A binder at this site on the YrhB domain-containing protein from Streptomyces has a mixed surface to satisfy. Carboxylates lie among exposed leucines, prolines and a tryptophan, with basic side chains interspersed, so it must cover nonpolar patches while finding partners for charges of both signs.

The target sequence is: MISKNEALVAARSFVTASLGDQQYTIVMLPEESYERRLCWVVRFDTQESIDSGDPWKGPLTRVVVVPKDGSDVHYPPSPLPLDRYLDMVERGEWPPARNR

The starting antibody Fv is: VH: QVQLQQSDAELVKPGASVKISCKASGYTFTKFPYHWAKQKPEQGLEWIGYINAKKGETKYNEKFKGKATLTADKSSSTAYMQLNSLTSEDSAVYFCKRYRLDHWGQGTTLTVSS VL: DIQMTQSPASLSVSVGETVTITCRASENIPLRLAWYQQKQGKSPQLLVYAPPILYDGVPSRFSGSGSGTQYSLKINSLQSEDFGSYYCQHSSEGPTTFGGGTRLEIK

Predicted complex (target, then binder):
């Protein structure tokens, strides 16, 4: 079982590595993060975007999926709505057999 | 649960000033800036400005400089907007919005009437 | 200042129809755009941001598209709860601005 705090730590590590040389100060948002049956949905932002009041001074994607079973932390696929993706995973329907 | 609770509707006379409040709860108030917007009847939304609640820094739409003054009180977790020298053109619904995502106050109706 | 020109200003349509609302920016705003729905007497609610990303809980009949200066919100198979006003908002660098709005009414 993975706790909310453990999910936040894992998500921060993933986002930090994913953003690499982009000089963002990552801010985790536990108040906007929530639990699903098979994963944690972890939201984050950048301090640069927050300080400027401009929500777009940072990456376009600011949500991360942390699976409870220990599989890879990942960004949800785009442009699929997040809830639709999570529902498909929970029903065992991801990936779809013919996605065209 | 993130919540923004705005002060009640105001009825004021021309030339007066009003101070609209926006109380934040469910998170650390200084973590995010707060935006303010104006909506007149049958018109769209106009952005007024924002305030960085941690540092007190503000930025205004040029149209509202001198009309609006944004402040933040850390001790009460409340953002404020003061509107000065009120005229009938200031009659509108005013919204506060937390910087991030879809967290809006419920709106405060201001009526400027003689 | 970046100007947002939203069209049409109003539409009368029937349930089940498909609707497209457009916003044009006076300058390039690389995907820094959001769409809101506003019901009468309520605060705006986010539908789409950084098109085509749907906000959590928004029905898939809503979709956003576009790039540069030209953006659209599409509502497939309109439902009775979709009537209300729609606004685009530019939120790139500089002052944030809203489009003029589109009032969507039942025919």
């Amino acid at each position: 079982m993975i706790s909310k705090n453990e999910a936040l730590v894992a998500a921060r590590s993933f986002v930090t590595a994913s953003l690499g040389d982009q000089q963002y100060t990552i801010v985790m948002l536990p108040e906007e993060s929530y639990e699903r049956r098979l994963c944690w949905v972890v939201r984050f932002d950048t301090q640069e975007s927050i300080d400027s009041g401009d929500p777009w001074k940072g990456p376009l994607t600011r949500v991360v999926v942390v699976p409870k079973d220990g599989s890879d932390v990942h960004y949800p696929p785009s442009p699929l709505p997040l809830d639709r993706y999570l529902d498909m995973v929970e029903r065992g329907e991801w990936p779809p057999a013919r996605n065209r | 649960q993130v919540q923004l609770q705005q002060s009640d509707a105001e009825l004021v006379k021309p030339g007066a000033s009003v101070k609209i409040s926006c109380k934040a709860s469910g998170y650390t108030f200084t973590k995010f800036p707060y935006h303010w917007a104006k909506q007149k009847p049958e018109q769209g939304l106009e952005w007024i400005g924002y305030i960085n609640a941690k540092k007190g820094e503000t930025k205004y739409n040029e149209k509202f400089k001198g009309k609006a003054t944004l402040t933040a009180d850390k001790s009460s977790s409340t953002a404020y907007m003061q509107l000065n020298s009120l005229t009938s053109e200031d009659s509108a619904v005013y919204f506060c919005k937390r910087y991030r995502l879809d967290h809006w106050g419920q709106g405060t109706t201001l009526t400027v009437s003689s | 200042d970046i100007q947002m020109t939203q069209s049409p200003a109003s539409l009368s349509v029937s349930v089940g129809e498909t609707v497209t609302i457009t916003c044009r920016a006076s300058e390039n705003i690389p995907l820094r755009l959001a769409w809101y729905q506003q019901k009468q007497g309520k605060s705006p609610q986010l539908l789409v941001y950084a098109p085509p990303i749907l906000y959590d809980g928004v029905p898939s009949r809503f979709s956003g598209s576009g790039s540069g200066t030209q953006y659209s919100l599409k509502i497939n198979s309109l439902q009775s709860e979709d009537f209300g006003s729609y606004y685009c908002q530019h939120s790139s660098e500089g002052p944030t601005t809203f489009g003029g709005g589109t009032r969507l009414e039942i025919k």

All structures here are predicted, and every effect on binding is judged by scoring the modelled interface, with nothing measured. Binder residues carry HC or LC for the heavy or light chain, and residues without a prefix belong to the target. Numbering runs sequentially along each chain and follows no antibody scheme. Each variant is built on the best design so far, the incumbent, and compared with it.

The first variant combines HC G26R, HC K31Y, HC F32R and LC S92H, and ranks worse than the start. In the starting CDR-H1, HC K31 forms a salt bridge with E31 and HC F32 rests against L29 and I50, while HC G26 and LC S92 only graze the target. The variant cannot be docked with confidence, so its contacts are unknown. Removing an ion pair and putting a charge against a nonpolar patch are both plausible costs, but the replacements cannot be separated.

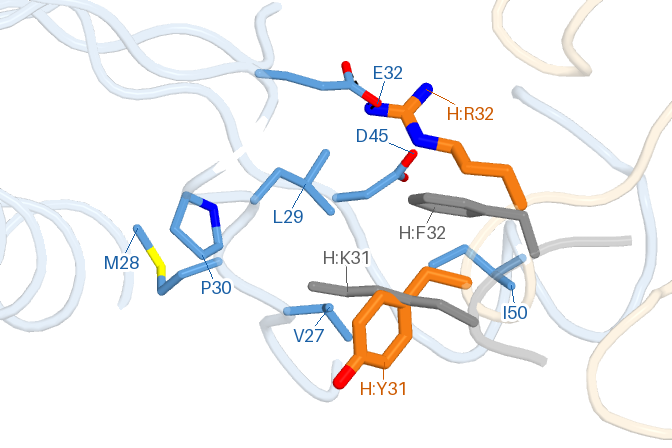
HC F32R and HC K31Y near target L29, E32 and I50, with old side chains gray, new ones orange and target residues blue. The close-ups each come from a single predicted structure, whose polar contacts are dashed; the discussion ignores those that don't recur across predictions.

LC S91D, in CDR-L3, scores below the incumbent. The serine sits against P55 and hydrogen bonds to W56 through both side chain and backbone. Aspartate yields no reliable pose. A carboxylate is probably hard to accommodate beside these rings, particularly with acidic D54 close by.

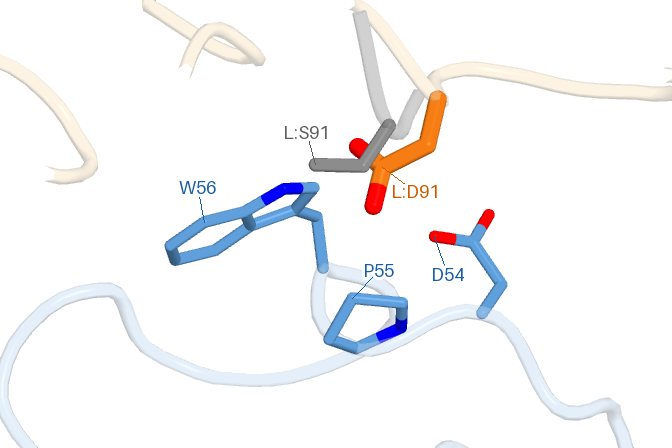
LC S91D laid onto the earlier pose, beside target D54, P55 and W56.

With HC P33V, HC Y99K, HC R100F and LC P52D together, the design is inferior by the score. In CDR-H3, HC Y99 hydrogen bonds to D45, S49 and R62 while its ring lies along I50, G53 and P55, and HC R100 pairs with E32 and D45. The HC and LC prolines cover I50 and P79, respectively. No dependable complex emerges. Lysine cannot reproduce the tyrosine's flat surface, nor phenylalanine the arginine's charge, though the blame cannot be assigned to any one change.

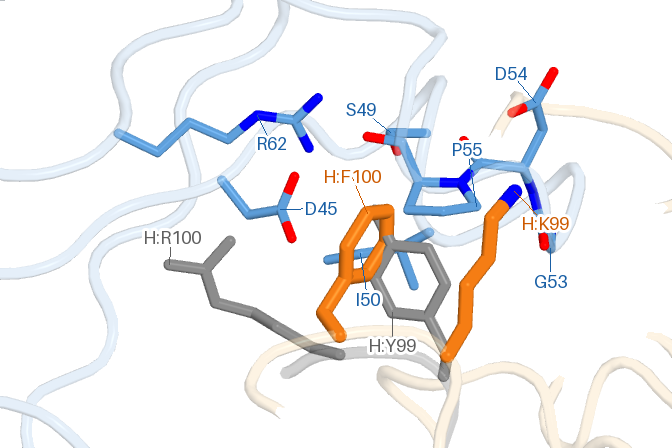
HC R100F and HC Y99K laid onto the earlier pose, among target D45, S49, I50, P55 and R62.

HC N52K ranks better. This CDR-H2 asparagine hydrogen bonds to the backbone of D51, and lysine keeps that bond while also packing against the residue. The longer chain and a positive charge near an acidic stretch may both help, although no salt bridge appears. Elsewhere HC T28 gains a hydrogen bond to E31, HC V2 meets E32 and HC L101 reaches W56, while a few contacts lapse, including the bond from HC R100 to the F44 backbone. The lysine is carried forward.

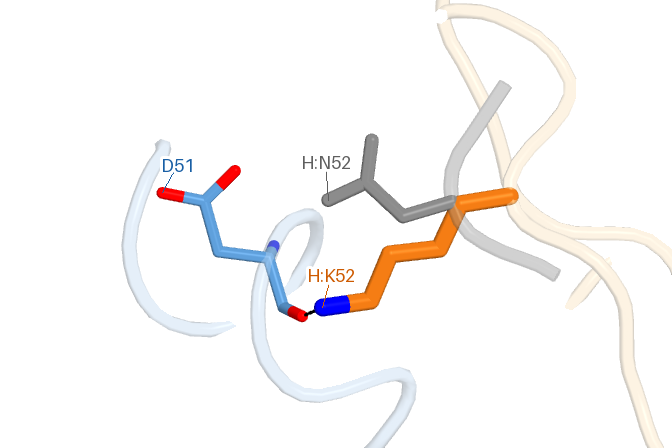
HC N52K beside target D51.

The next variant carries HC Y27R, HC L101Y, LC I53V and LC D56E, and scores below the new incumbent. HC R27 gains a salt bridge and a backbone hydrogen bond to E31, which the tyrosine only brushed, but HC T28 loses its bond to that residue. HC Y101 keeps the leucine's contact with W56 and gives up P55. In CDR-L2, LC V53 loses a faint touch on S78 and P79, and LC E56 retains the salt bridge to R43 without the aspartate's bond to the L82 backbone. LC A50 also leaves L60. The scattered losses seem to outweigh the added ion pair.

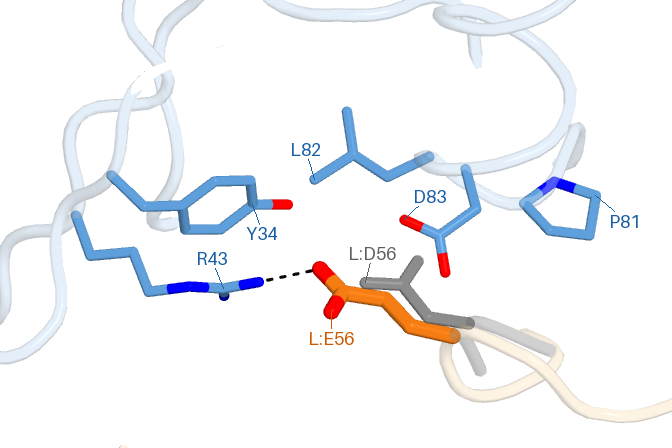
LC D56E near target R43, L82 and D83.

LC E93D on its own ranks worse. The CDR-L3 glutamate lies against K57 and forms a salt bridge with it, while its backbone hydrogen bonds to D54. Aspartate has the same charge and one less methylene, yet the predicted placement becomes uncertain. Shorter reach might matter in this setting, but there are no trustworthy new contacts to confirm it.

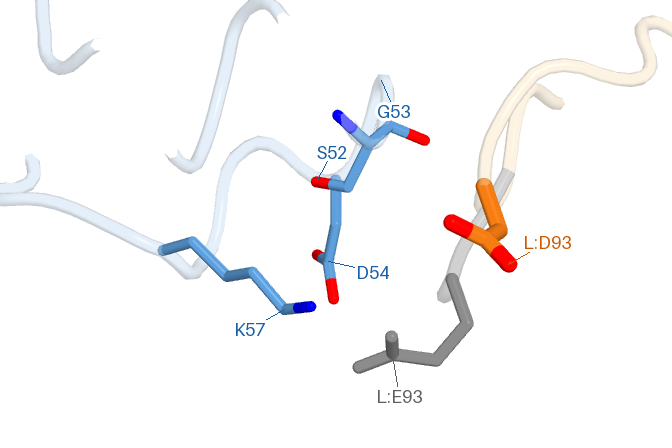
LC E93D near target D54 and K57.

LC S91N scores far below the incumbent. The serine now contributes a hydrogen bond from its backbone to W56, and with asparagine the model finds no convincing pose. That bond does not require a serine side chain, so the old contact does not explain the drop. The larger amide may sit awkwardly among its present neighbours.

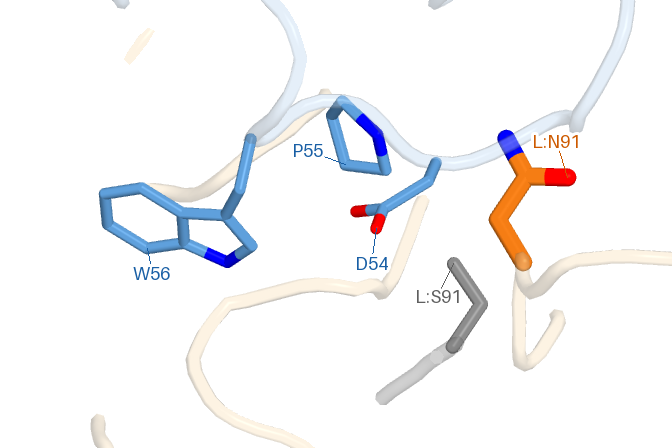
LC S91N beside target D54, P55 and W56.

A variant with HC G26T, HC F32R, LC R32I and LC I53V is far inferior by the score. HC G26 and LC I53 are marginal to the interface, but HC F32 covers L29 and I50, and LC R32 in CDR-L1 lies against W56 and hydrogen bonds to its backbone. The pose is again unresolved. Isoleucine has no side-chain donor to replace the arginine's, and this is another setback involving HC F32R, though neither replacement is tested alone.

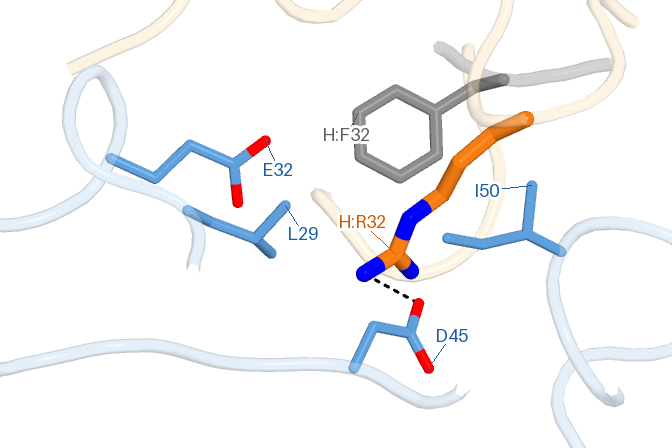
HC F32R near target L29, E32, D45 and I50.

LC D56F ranks far worse. The aspartate pairs with R43 and bonds to the L82 backbone, at the price of lying near the like charge of D83. Phenylalanine would remove that repulsion but could make neither polar interaction, and it gives no credible complex. The inference is that the partner for R43 is worth more than the relief.

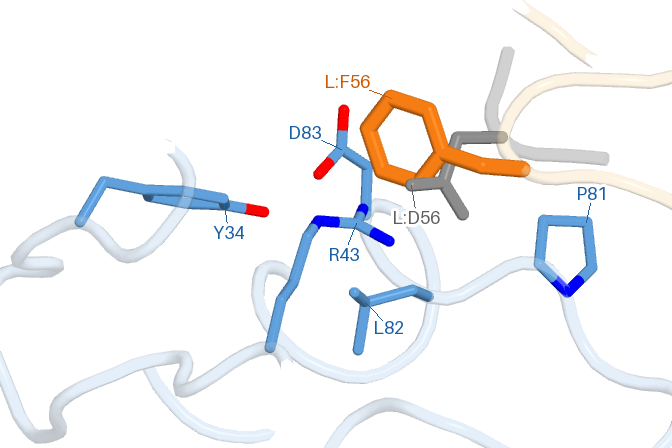
LC D56F near target R43, L82 and D83.

Together, LC R32K, LC I53R, LC S91N and LC E93D score far above the incumbent. LC K32 stays against W56, now hydrogen bonding to it through its own backbone. LC R53 packs on L60 and hydrogen bonds to T61, where isoleucine merely skimmed S78 and P79. LC N91 trades the serine's backbone bond for packing against P55 and W56, and LC D93 keeps the glutamate's interactions with D54 and K57, including the salt bridge.

Both CDR-L3 replacements ranked worse alone on this same incumbent, so their effect depends on their company, and aspartate evidently can reach K57. The new contacts of LC R53 are an attractive explanation, but no variant isolates it. All four replacements are carried forward.

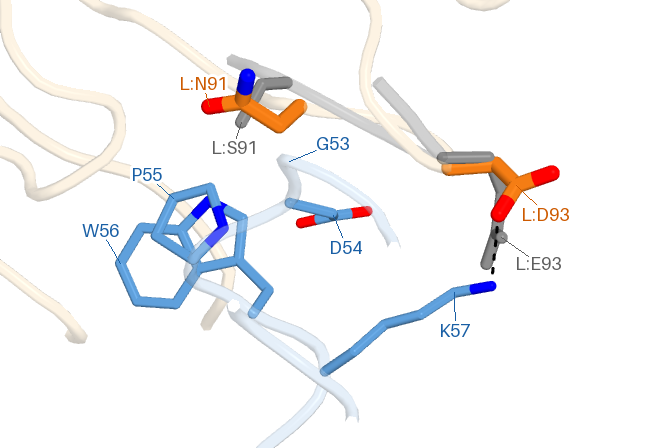
LC E93D and LC S91N along target D54, P55, W56 and K57.

HC Y27N is far inferior by the score. The tyrosine has only glancing contact with E31 and E32, yet asparagine leaves the complex without a confident placement. Interface contacts do not account for this. An aromatic residue here often supports the fold of CDR-H1, which may be what is lost.

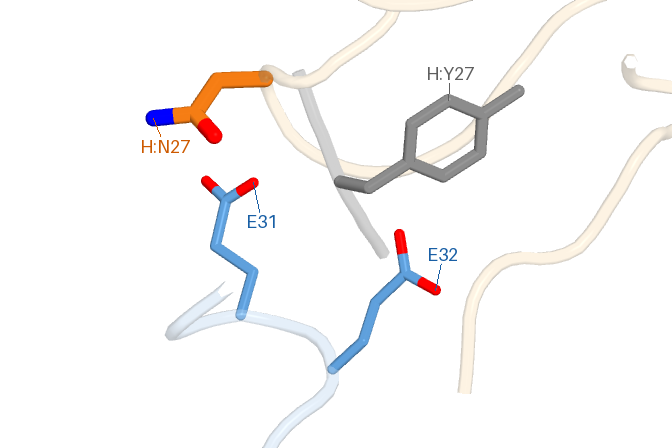
HC Y27N laid onto the earlier pose, near target E31 and E32.

LC D56E, now made alone, ranks better. In the incumbent, the aspartate pairs with R43 and bonds to the backbone of L82 and D83, but also presses against the negatively charged D83. Glutamate gives up those hydrogen bonds, keeps the salt bridge and packs on L82. Its extra methylene appears to let the carboxylate serve R43 while clearing D83. The earlier variant containing it probably suffered from its other replacements or its different background. The glutamate joins the incumbent.

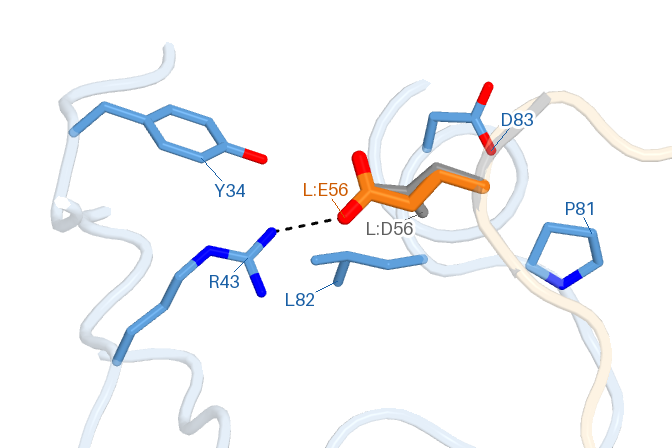
LC D56E among target R43, P81, L82 and D83.

With LC A50F, the design scores far below the incumbent. Alanine at this CDR-L2 position touches W56 and L60, and phenylalanine reaches only the same residues. LC N91 gains a backbone hydrogen bond to W56 as LC K32 loses one, while HC P33 comes away from G53 and HC R100 no longer packs on D45. Changes in both chains suggest that the ring displaces the target from a seat that a methyl group already fills.

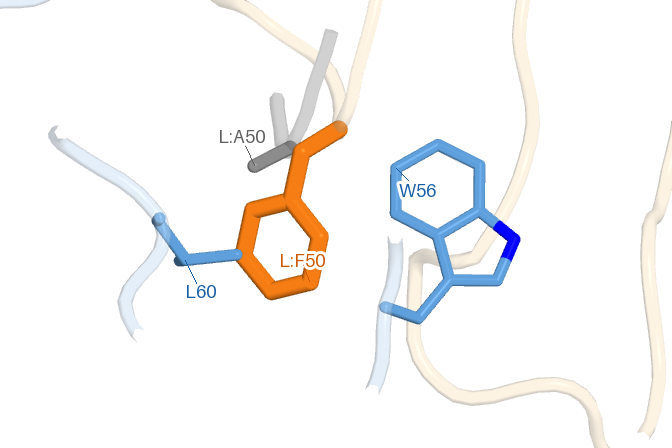
LC A50F against target W56 and L60.

LC S92Q ranks about level with the incumbent. Serine and glutamine alike only graze D54, so the longer side chain seems to find nothing useful in this part of CDR-L3. The serine stays.

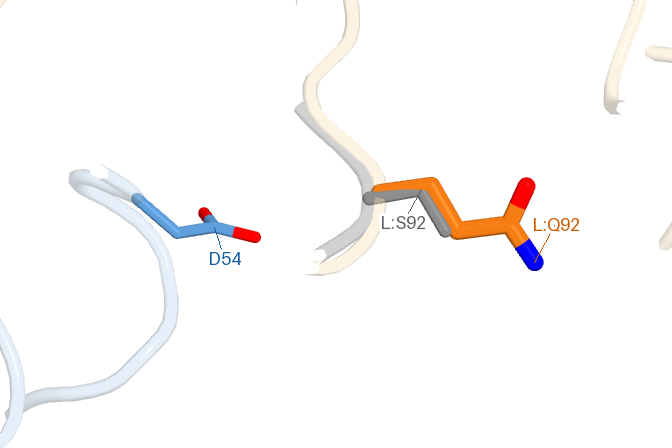
LC S92Q near target D54.

LC E56L ranks far worse. The glutamate pairs with R43 and packs on L82, and with leucine no reliable pose is found. Leucine might offer similar packing but has no charge. As with phenylalanine, the result suggests that a nonpolar side chain cannot stand in for the acid.

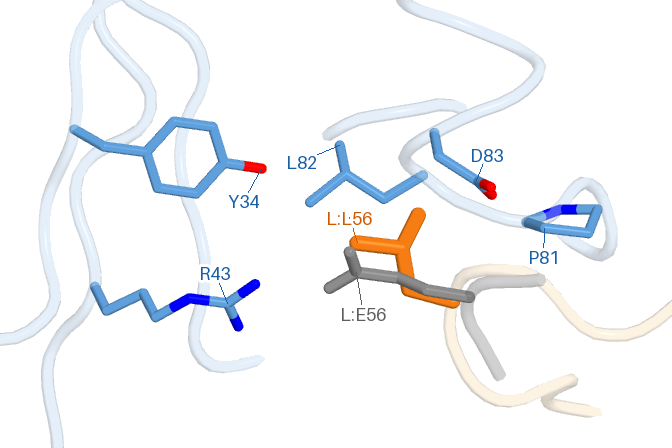
LC E56L laid onto the earlier pose, near target R43, L82 and D83.

The best design overall carries HC N52K with LC R32K, I53R, D56E, S91N and E93D. It ranks far better than the start, and its interface is predicted with confidence.

Its sequence is: VH: QVQLQQSDAELVKPGASVKISCKASGYTFTKFPYHWAKQKPEQGLEWIGYIKAKKGETKYNEKFKGKATLTADKSSSTAYMQLNSLTSEDSAVYFCKRYRLDHWGQGTTLTVSS VL: DIQMTQSPASLSVSVGETVTITCRASENIPLKLAWYQQKQGKSPQLLVYAPPRLYEGVPSRFSGSGSGTQYSLKINSLQSEDFGSYYCQHNSDGPTTFGGGTRLEIK

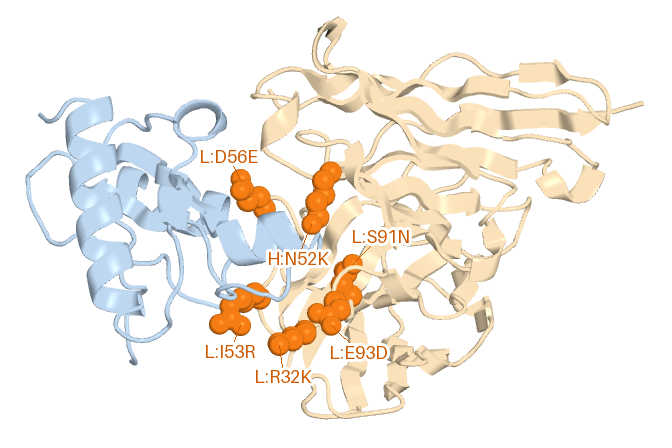
The final complex, with the target pale blue, the binder pale orange and side chains that differ from the start as orange spheres.

On the heavy chain, the predictions favor HC F32 and HC P33 covering the L29 and I50 patch, HC Y99 spanning I50 and P55 while hydrogen bonding to D45, S49 and R62, and HC R98 and HC R100 pairing with E32 and D45. These preferences rest on persistent contacts and, at most, combined replacements. Single replacements support lysine at HC 52 against D51 and keeping the tyrosine at HC 27.

On the light chain, they favor an acid at LC 56 for R43, preferably glutamate, and a small side chain at LC 50 against W56 and L60. LC K32, LC R53, LC N91 and LC D93, which line the stretch from D54 to L60, are best adopted as a set, while LC 92 accepts serine or glutamine. The models argue against nonpolar residues at LC 56, bulk at LC 50, and a lone change to aspartate or asparagine at LC 91 or to aspartate at LC 93.